Shaping a small helical binder for FliW

An arginine on a loop of FliW, a flagellar biosynthesis protein from Arcobacteraceae, offers a binder both a positive charge and a long side chain to lean against. The rest of the site spreads over largely hydrophobic strands and loops. Here a 67-residue minibinder meets that surface with two helices. All structures and outcomes are computed rather than measured, with each change judged by how a prediction model rates the interface.

Target sequence: MYKIELPLLGFEDIKELEIKSLDENFLTIELNNNKNLNINLVNIDYFKKDTFNFDISDDILERMQIKNRDDFKIFFTVVMQKPIEDSIVNLAAPILINEKEKLIGQYVIKNRIPKLLTTLNQNSI

Starting binder: DEFVKLLRKFEKYANEKLEKLEKEDDDEEIIEFLKEESSEFFNLAYAQANGGDPEKILEKALERFEQ

This is the structural model for those sequences.
Amino acid sequence: MYKIELPLLGFEDIKELEIKSLDENFLTIELNNNKNLNINLVNIDYFKKDTFNFDISDDILERMQIKNRDDFKIFFTVVMQKPIEDSIVNLAAPILINEKEKLIGQYVIKNRIPKLLTTLNQNSI
Amino acid sequence: DEFVKLLRKFEKYANEKLEKLEKEDDDEEIIEFLKEESSEFFNLAYAQANGGDPEKILEKALERFEQ
């Protein structure tokens, strides 16, 4: 059970959730108020290294109990399609996950980004 | 495939509006736009995965851009 330290946009009343791993690149989060309801996430590592740069403020890192890079992973919400390259990813509000402390949060990007939404790109793997 | 077409329109319009807002250089408006569209995107992902009506959500979102 993960504690939600930074509210999920549109679902701010949810305080806890479960995570199911599909593989290294994709996770499903299971919303606590309905155990059969799932949202898919894609790891930032699905894309080529350094494709996306994020500034995370010190107060957010402290709230998520993140002290170094090994303490967390970055995911994006994804609307999955077939074929998978047609899937669309929201880059503006990544999900931060601290697996050791069982914390999850959604962070809205404060710096300029070139796109809000992008498709999964087979060339990025 | 009708859903995919609507999804592509949503992607296009959202990115175009972000580009326009960034040219106007109003950080507060940009952040609010990102929050609103991220909330809509989360609802869309939720509805698709859980048996809701994601096409209705997309159609409503697209109407906001076309006004």

A script picks the replacements, always in the binder. Each round starts from the current lead, and its replacements carry forward only if they improve on it.

Round 1 tries D to G at position 25 and I to V at position 30, and comes out behind in the prediction. Both positions let go of that arginine, the target's R112. Glycine cannot form the aspartate's salt bridge, and the shorter valine no longer rests against it. The binder shifts its pose.

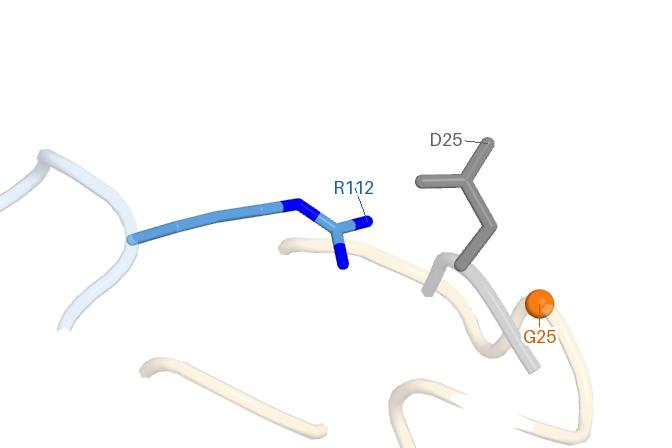
D to G at position 25 near target R112, with the old side chain gray, the new one orange and target residues blue. In every panel, a dashed line is a polar contact in that particular model; only those that persist from model to model count as bonds in the text.

Round 2 makes E to Q at position 22 and Q to H at position 48, for a predicted gain. Binder Q22 adds a backbone hydrogen bond to target R112. H48 keeps the bond to the target's M80 backbone, while its ring lies against V79 and bonds to Q81. Either replacement could be responsible, and both enter the current lead.

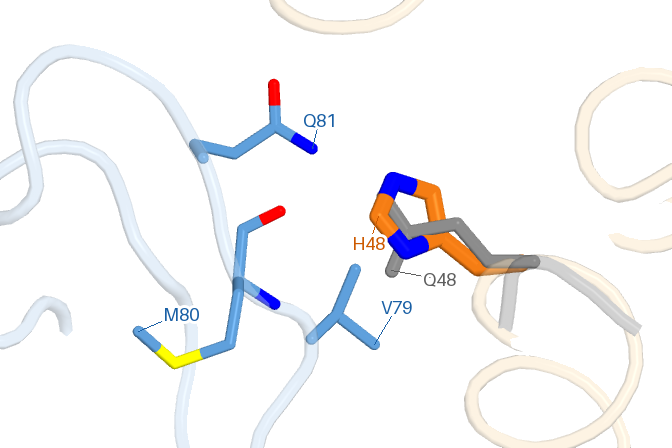
Q to H at position 48, with target V79, M80 and Q81.

In round 3, F to Y at position 41 and F to V at position 42 bring a large predicted loss. Tyrosine finds backbone hydrogen bonds but gives up target T77, V78 and V89. Valine reaches only target F11, abandoning neighbors such as L8 and I39. The new bonds apparently cannot repay the lost packing.

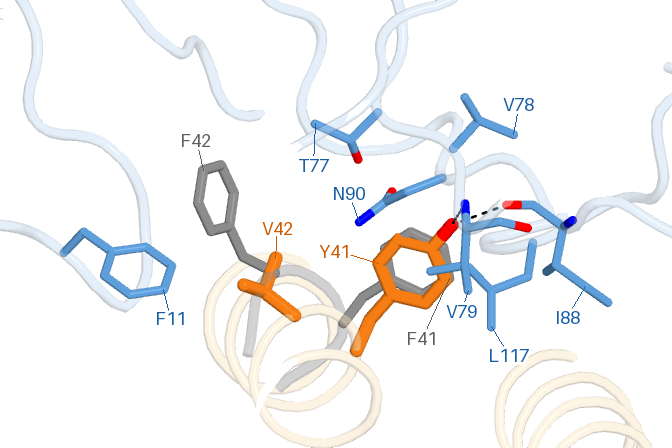
F to Y at position 41 and F to V at position 42, with target F11, T77, V79 and I88.

Round 4 pairs Q to F at position 22 with A to Q at position 45, and the design is much less likely to bind, by the model. Binder F22 retains the earlier contacts. Where alanine only grazed the target, Q45 hydrogen-bonds to N40, T77 and V78, though binder Y46 loses target I39. These mostly richer contacts do not explain the result.

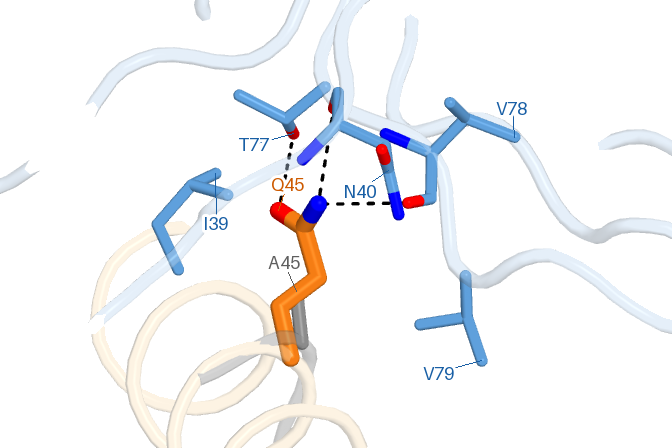
A to Q at position 45, with target I39, N40, T77 and V78.

Round 5, I to W at position 31 and S to F at position 38, falls far behind in the prediction. Both rings touch more of the target, but the serine's hydrogen bond to target N90 disappears, and other binder residues slip off I88, A92 and L116. The added bulk may crowd the interface.

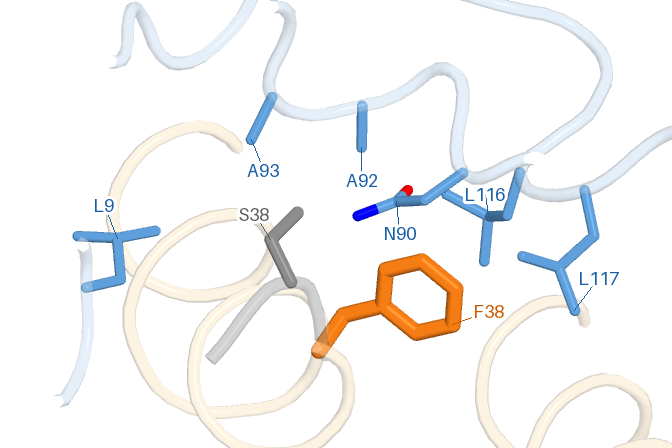
S to F at position 38, with target N90, A92, L116 and L117.

Round 6 tests H to F at position 48 and N to S at position 50, giving a predicted loss. The new side chains still touch target V79 and L37, but the hydrogen bonds to Q81 and the backbones of M80 and N38 vanish, which plausibly loosens this end of the helix.

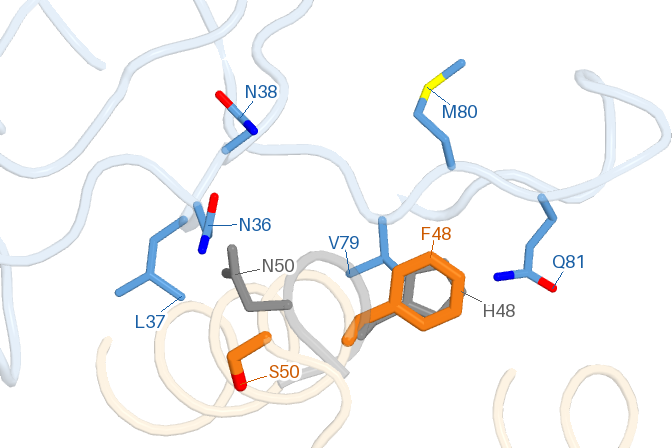
H to F at position 48 and N to S at position 50, with target L37, N38, M80 and Q81.

With E to F at position 11 and F to S at position 41, round 7 is a large predicted loss. Position 11 leaves target I88 for T118 and T119. Serine at 41 keeps only target N90, probably leaving a hollow where the ring lay among V79, I88 and L117.

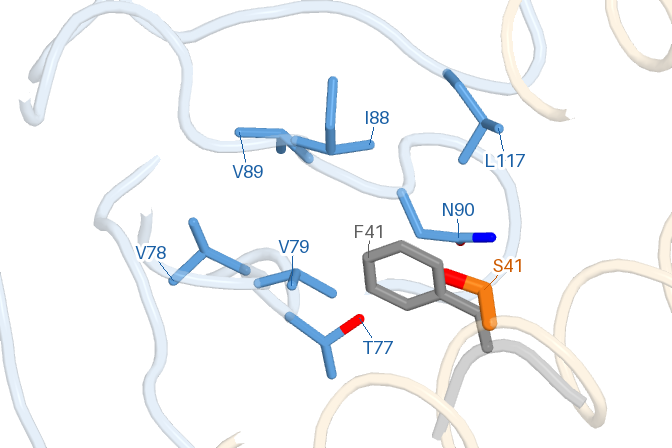
F to S at position 41, with target V79, I88, N90 and L117.

Round 8 introduces F to M at position 42 and Y to A at position 46, and comes out ahead in the prediction. Methionine holds target L8, F11, I39 and T77, trading Q106 for L9. Alanine gives up target L37 but still meets F11 and I39. A long, flexible hydrophobic chain may suit this patch, although the effects cannot be separated. Both replacements are kept.

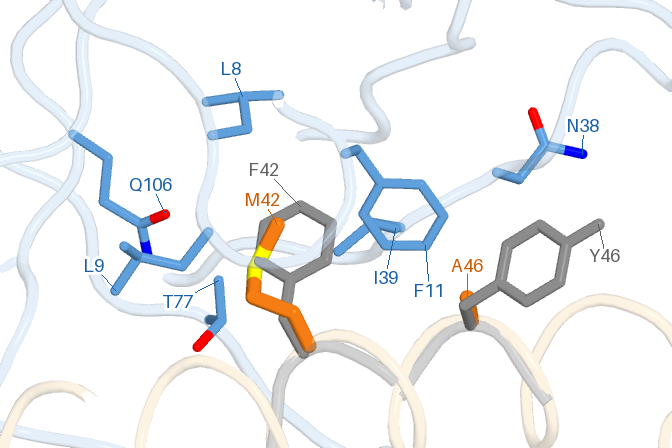
F to M at position 42 and Y to A at position 46, with target L8, L9, F11 and I39.

After D to L at position 25 and N to Q at position 50, the round 9 design is less likely to bind, by the model. Leucine exchanges the salt bridge with target R112 for a backbone hydrogen bond. Glutamine, one carbon longer than asparagine, bonds to the target backbone at L37 instead of N38.

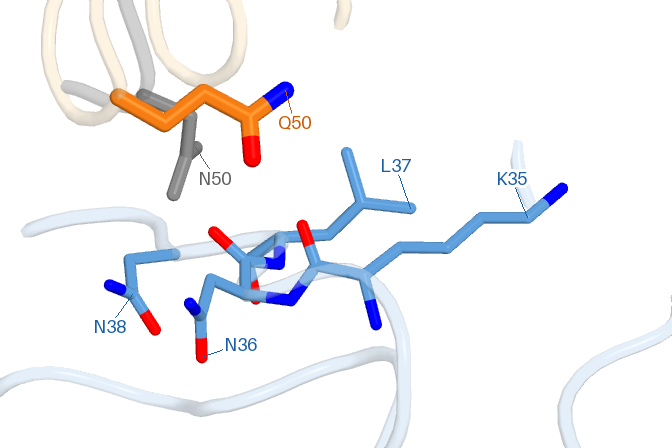
N to Q at position 50, with target N36, L37 and N38.

Round 10 combines E to D at position 11 with I to E at position 30, and the predicted loss is large. The shorter aspartate misses target I88, while glutamate fails to take over the isoleucine's contact with R112. The pose moves, and binder E28 displaces D27 as a partner of that arginine.

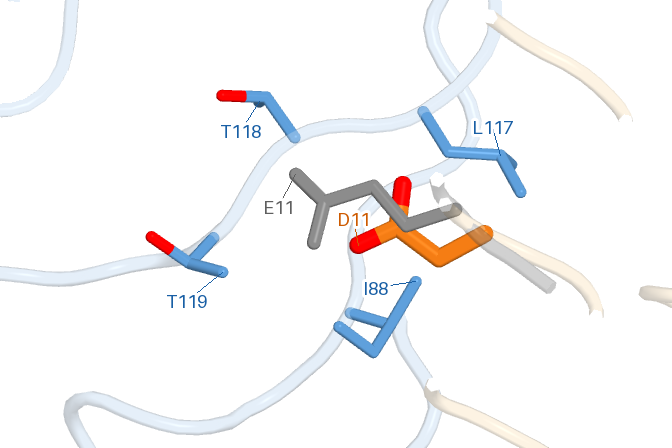
E to D at position 11, with target I88 and L117.

Round 11 repeats H to F at position 48 and N to S at position 50, and finishes about level in the prediction, so the current lead stands. This time serine keeps the bond to the target's N38 backbone, and phenylalanine touches M80 as well as V79. That may be why the pair costs less than in round 6.

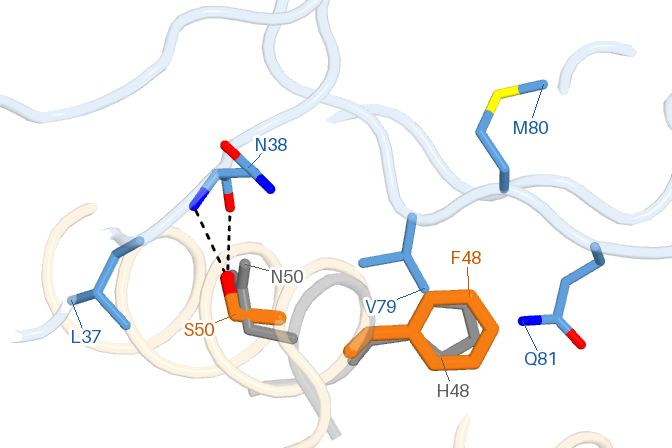
H to F at position 48 and N to S at position 50, with target N38, V79 and M80.

In round 12, L to E at position 18 and L to W at position 34 leave the design far behind in the prediction. Glutamate loses the leucine's contacts with target I113 and K115, while tryptophan reaches into the stretch from I109 to I113. Either new charge or new bulk could disturb the fit along this loop.

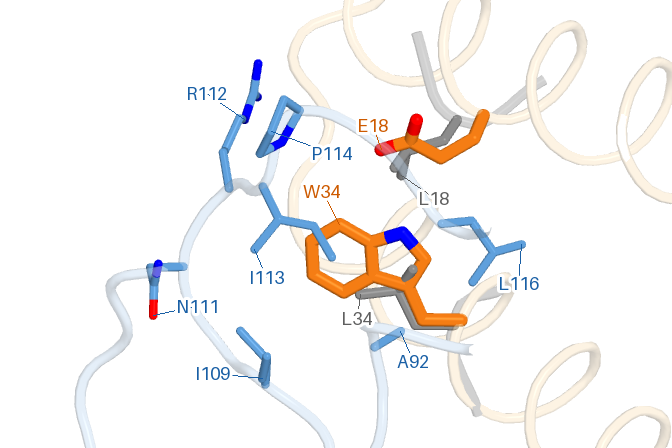
L to E at position 18 and L to W at position 34, with target A92, I109, I113 and L116.

Round 13 makes L to A at position 7 and N to E at position 50, at a large predicted loss. Alanine still meets target I88 but falls short of Q81. Glutamate stays beside target L37 without bonding to the N38 backbone, perhaps because its side chain cannot donate a hydrogen bond.

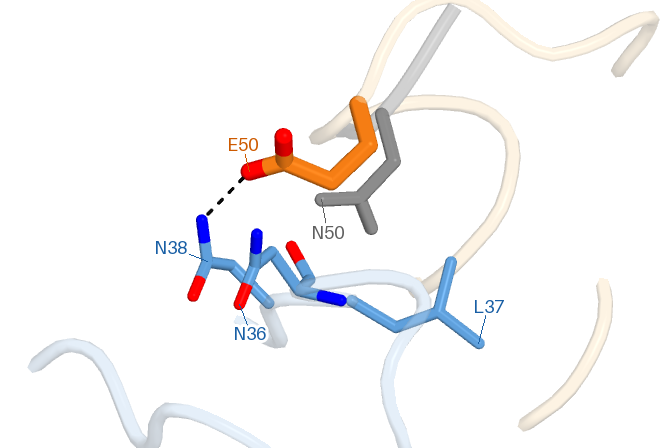
N to E at position 50, with target L37 and N38.

Round 14 tries E to V at position 11 and N to S at position 50, and the result is more likely to bind, by the model. Valine covers target I88 and L117 as glutamate did, without placing a charge against them. Serine drops target L37 but preserves the N38 backbone bond. Valine's chemistry is a plausible cause, though not isolated, and the pair joins the current lead.

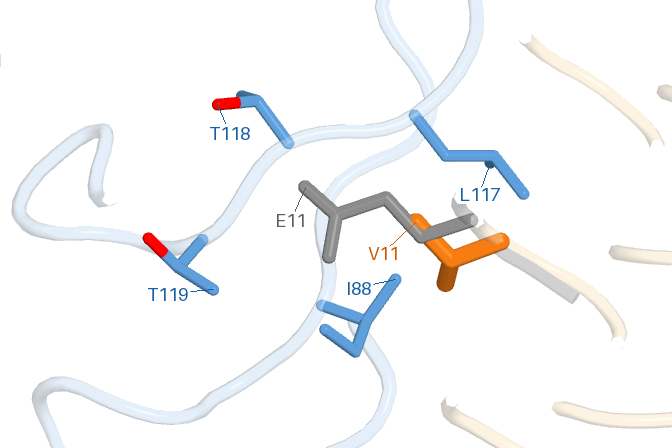
E to V at position 11, with target I88 and L117.

Round 15, F to L at position 10 and V to A at position 11, comes out far behind in the prediction. Position 10 loses its hold on target L117, and alanine leaves I88, touching L117 and I125. The binder shifts, and its D27 and I30 part from target R112.

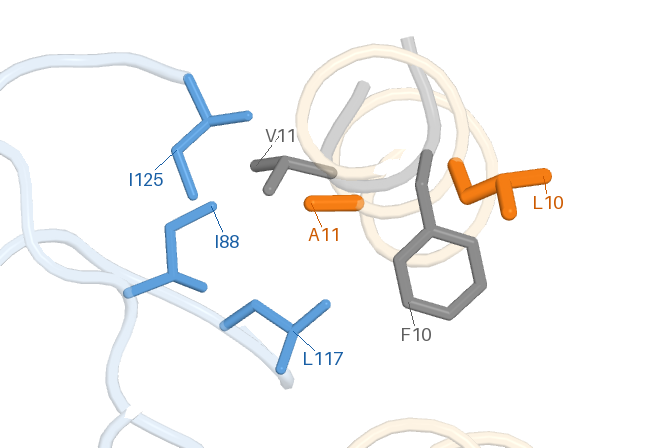
F to L at position 10 and V to A at position 11, with target I88, L117 and I125.

Round 16 combines V to A at position 11 with A to Q at position 49, for another large predicted loss. Glutamine swaps contact with target N38 for a bond to the M80 backbone. Alanine again loses I88 and the pose shifts similarly, even with binder F10 intact, which casts suspicion on the shared replacement.

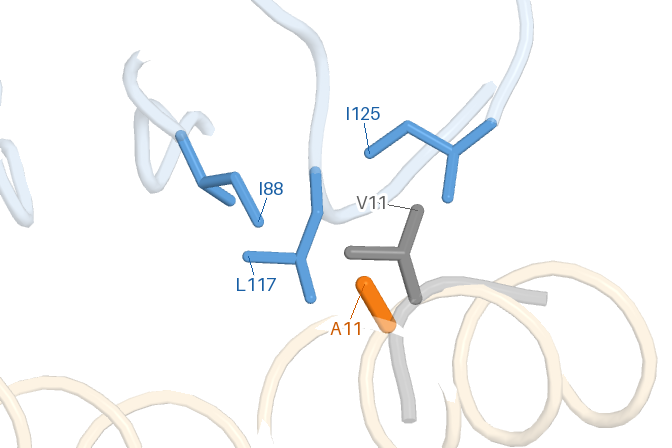
V to A at position 11, with target I88, L117 and I125.

The best design overall is the one from round 14, carrying V11, Q22, M42, A46, H48 and S50. Its interface is confidently modelled, and it comes out far ahead of the start in the prediction.

Final binder: DEFVKLLRKFVKYANEKLEKLQKEDDDEEIIEFLKEESSEFMNLAAAHASGGDPEKILEKALERFEQ

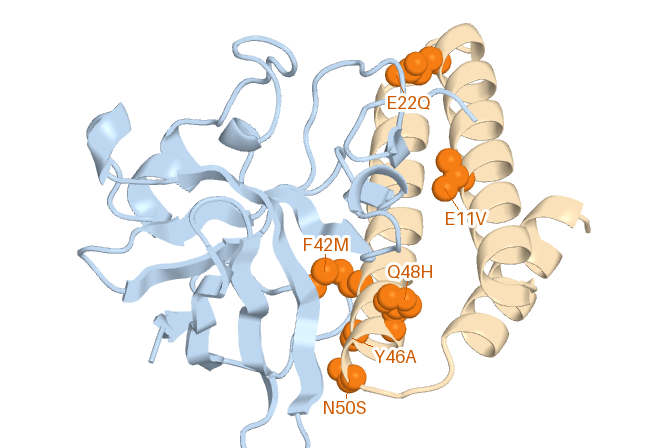
The final complex, with the target pale blue, the binder pale orange and side chains that differ from the start as orange spheres.

The predictions favor a hydrophobic center, though paired replacements make each position's lesson an inference. Binder F41 lies among target V79, I88 and L117, a long nonpolar side chain at 42 spans L8, F11 and I39, and position 11 does best with a valine that reaches both I88 and L117. Alanine suffices at 46.

Around that center, the model prefers binder D25, D27 and I30 gathered at target R112, and side chains at 48 and 50 that hydrogen-bond to the target's M80 and N38 backbones. It disfavors designs that trim the binder's hydrophobic residues at 7, 10 or 30, put small residues at 41 or 42, place glutamate at 18, 30 or 50, or add bulk at 31, 34, 38 or 45, even when that bulk makes extra contacts.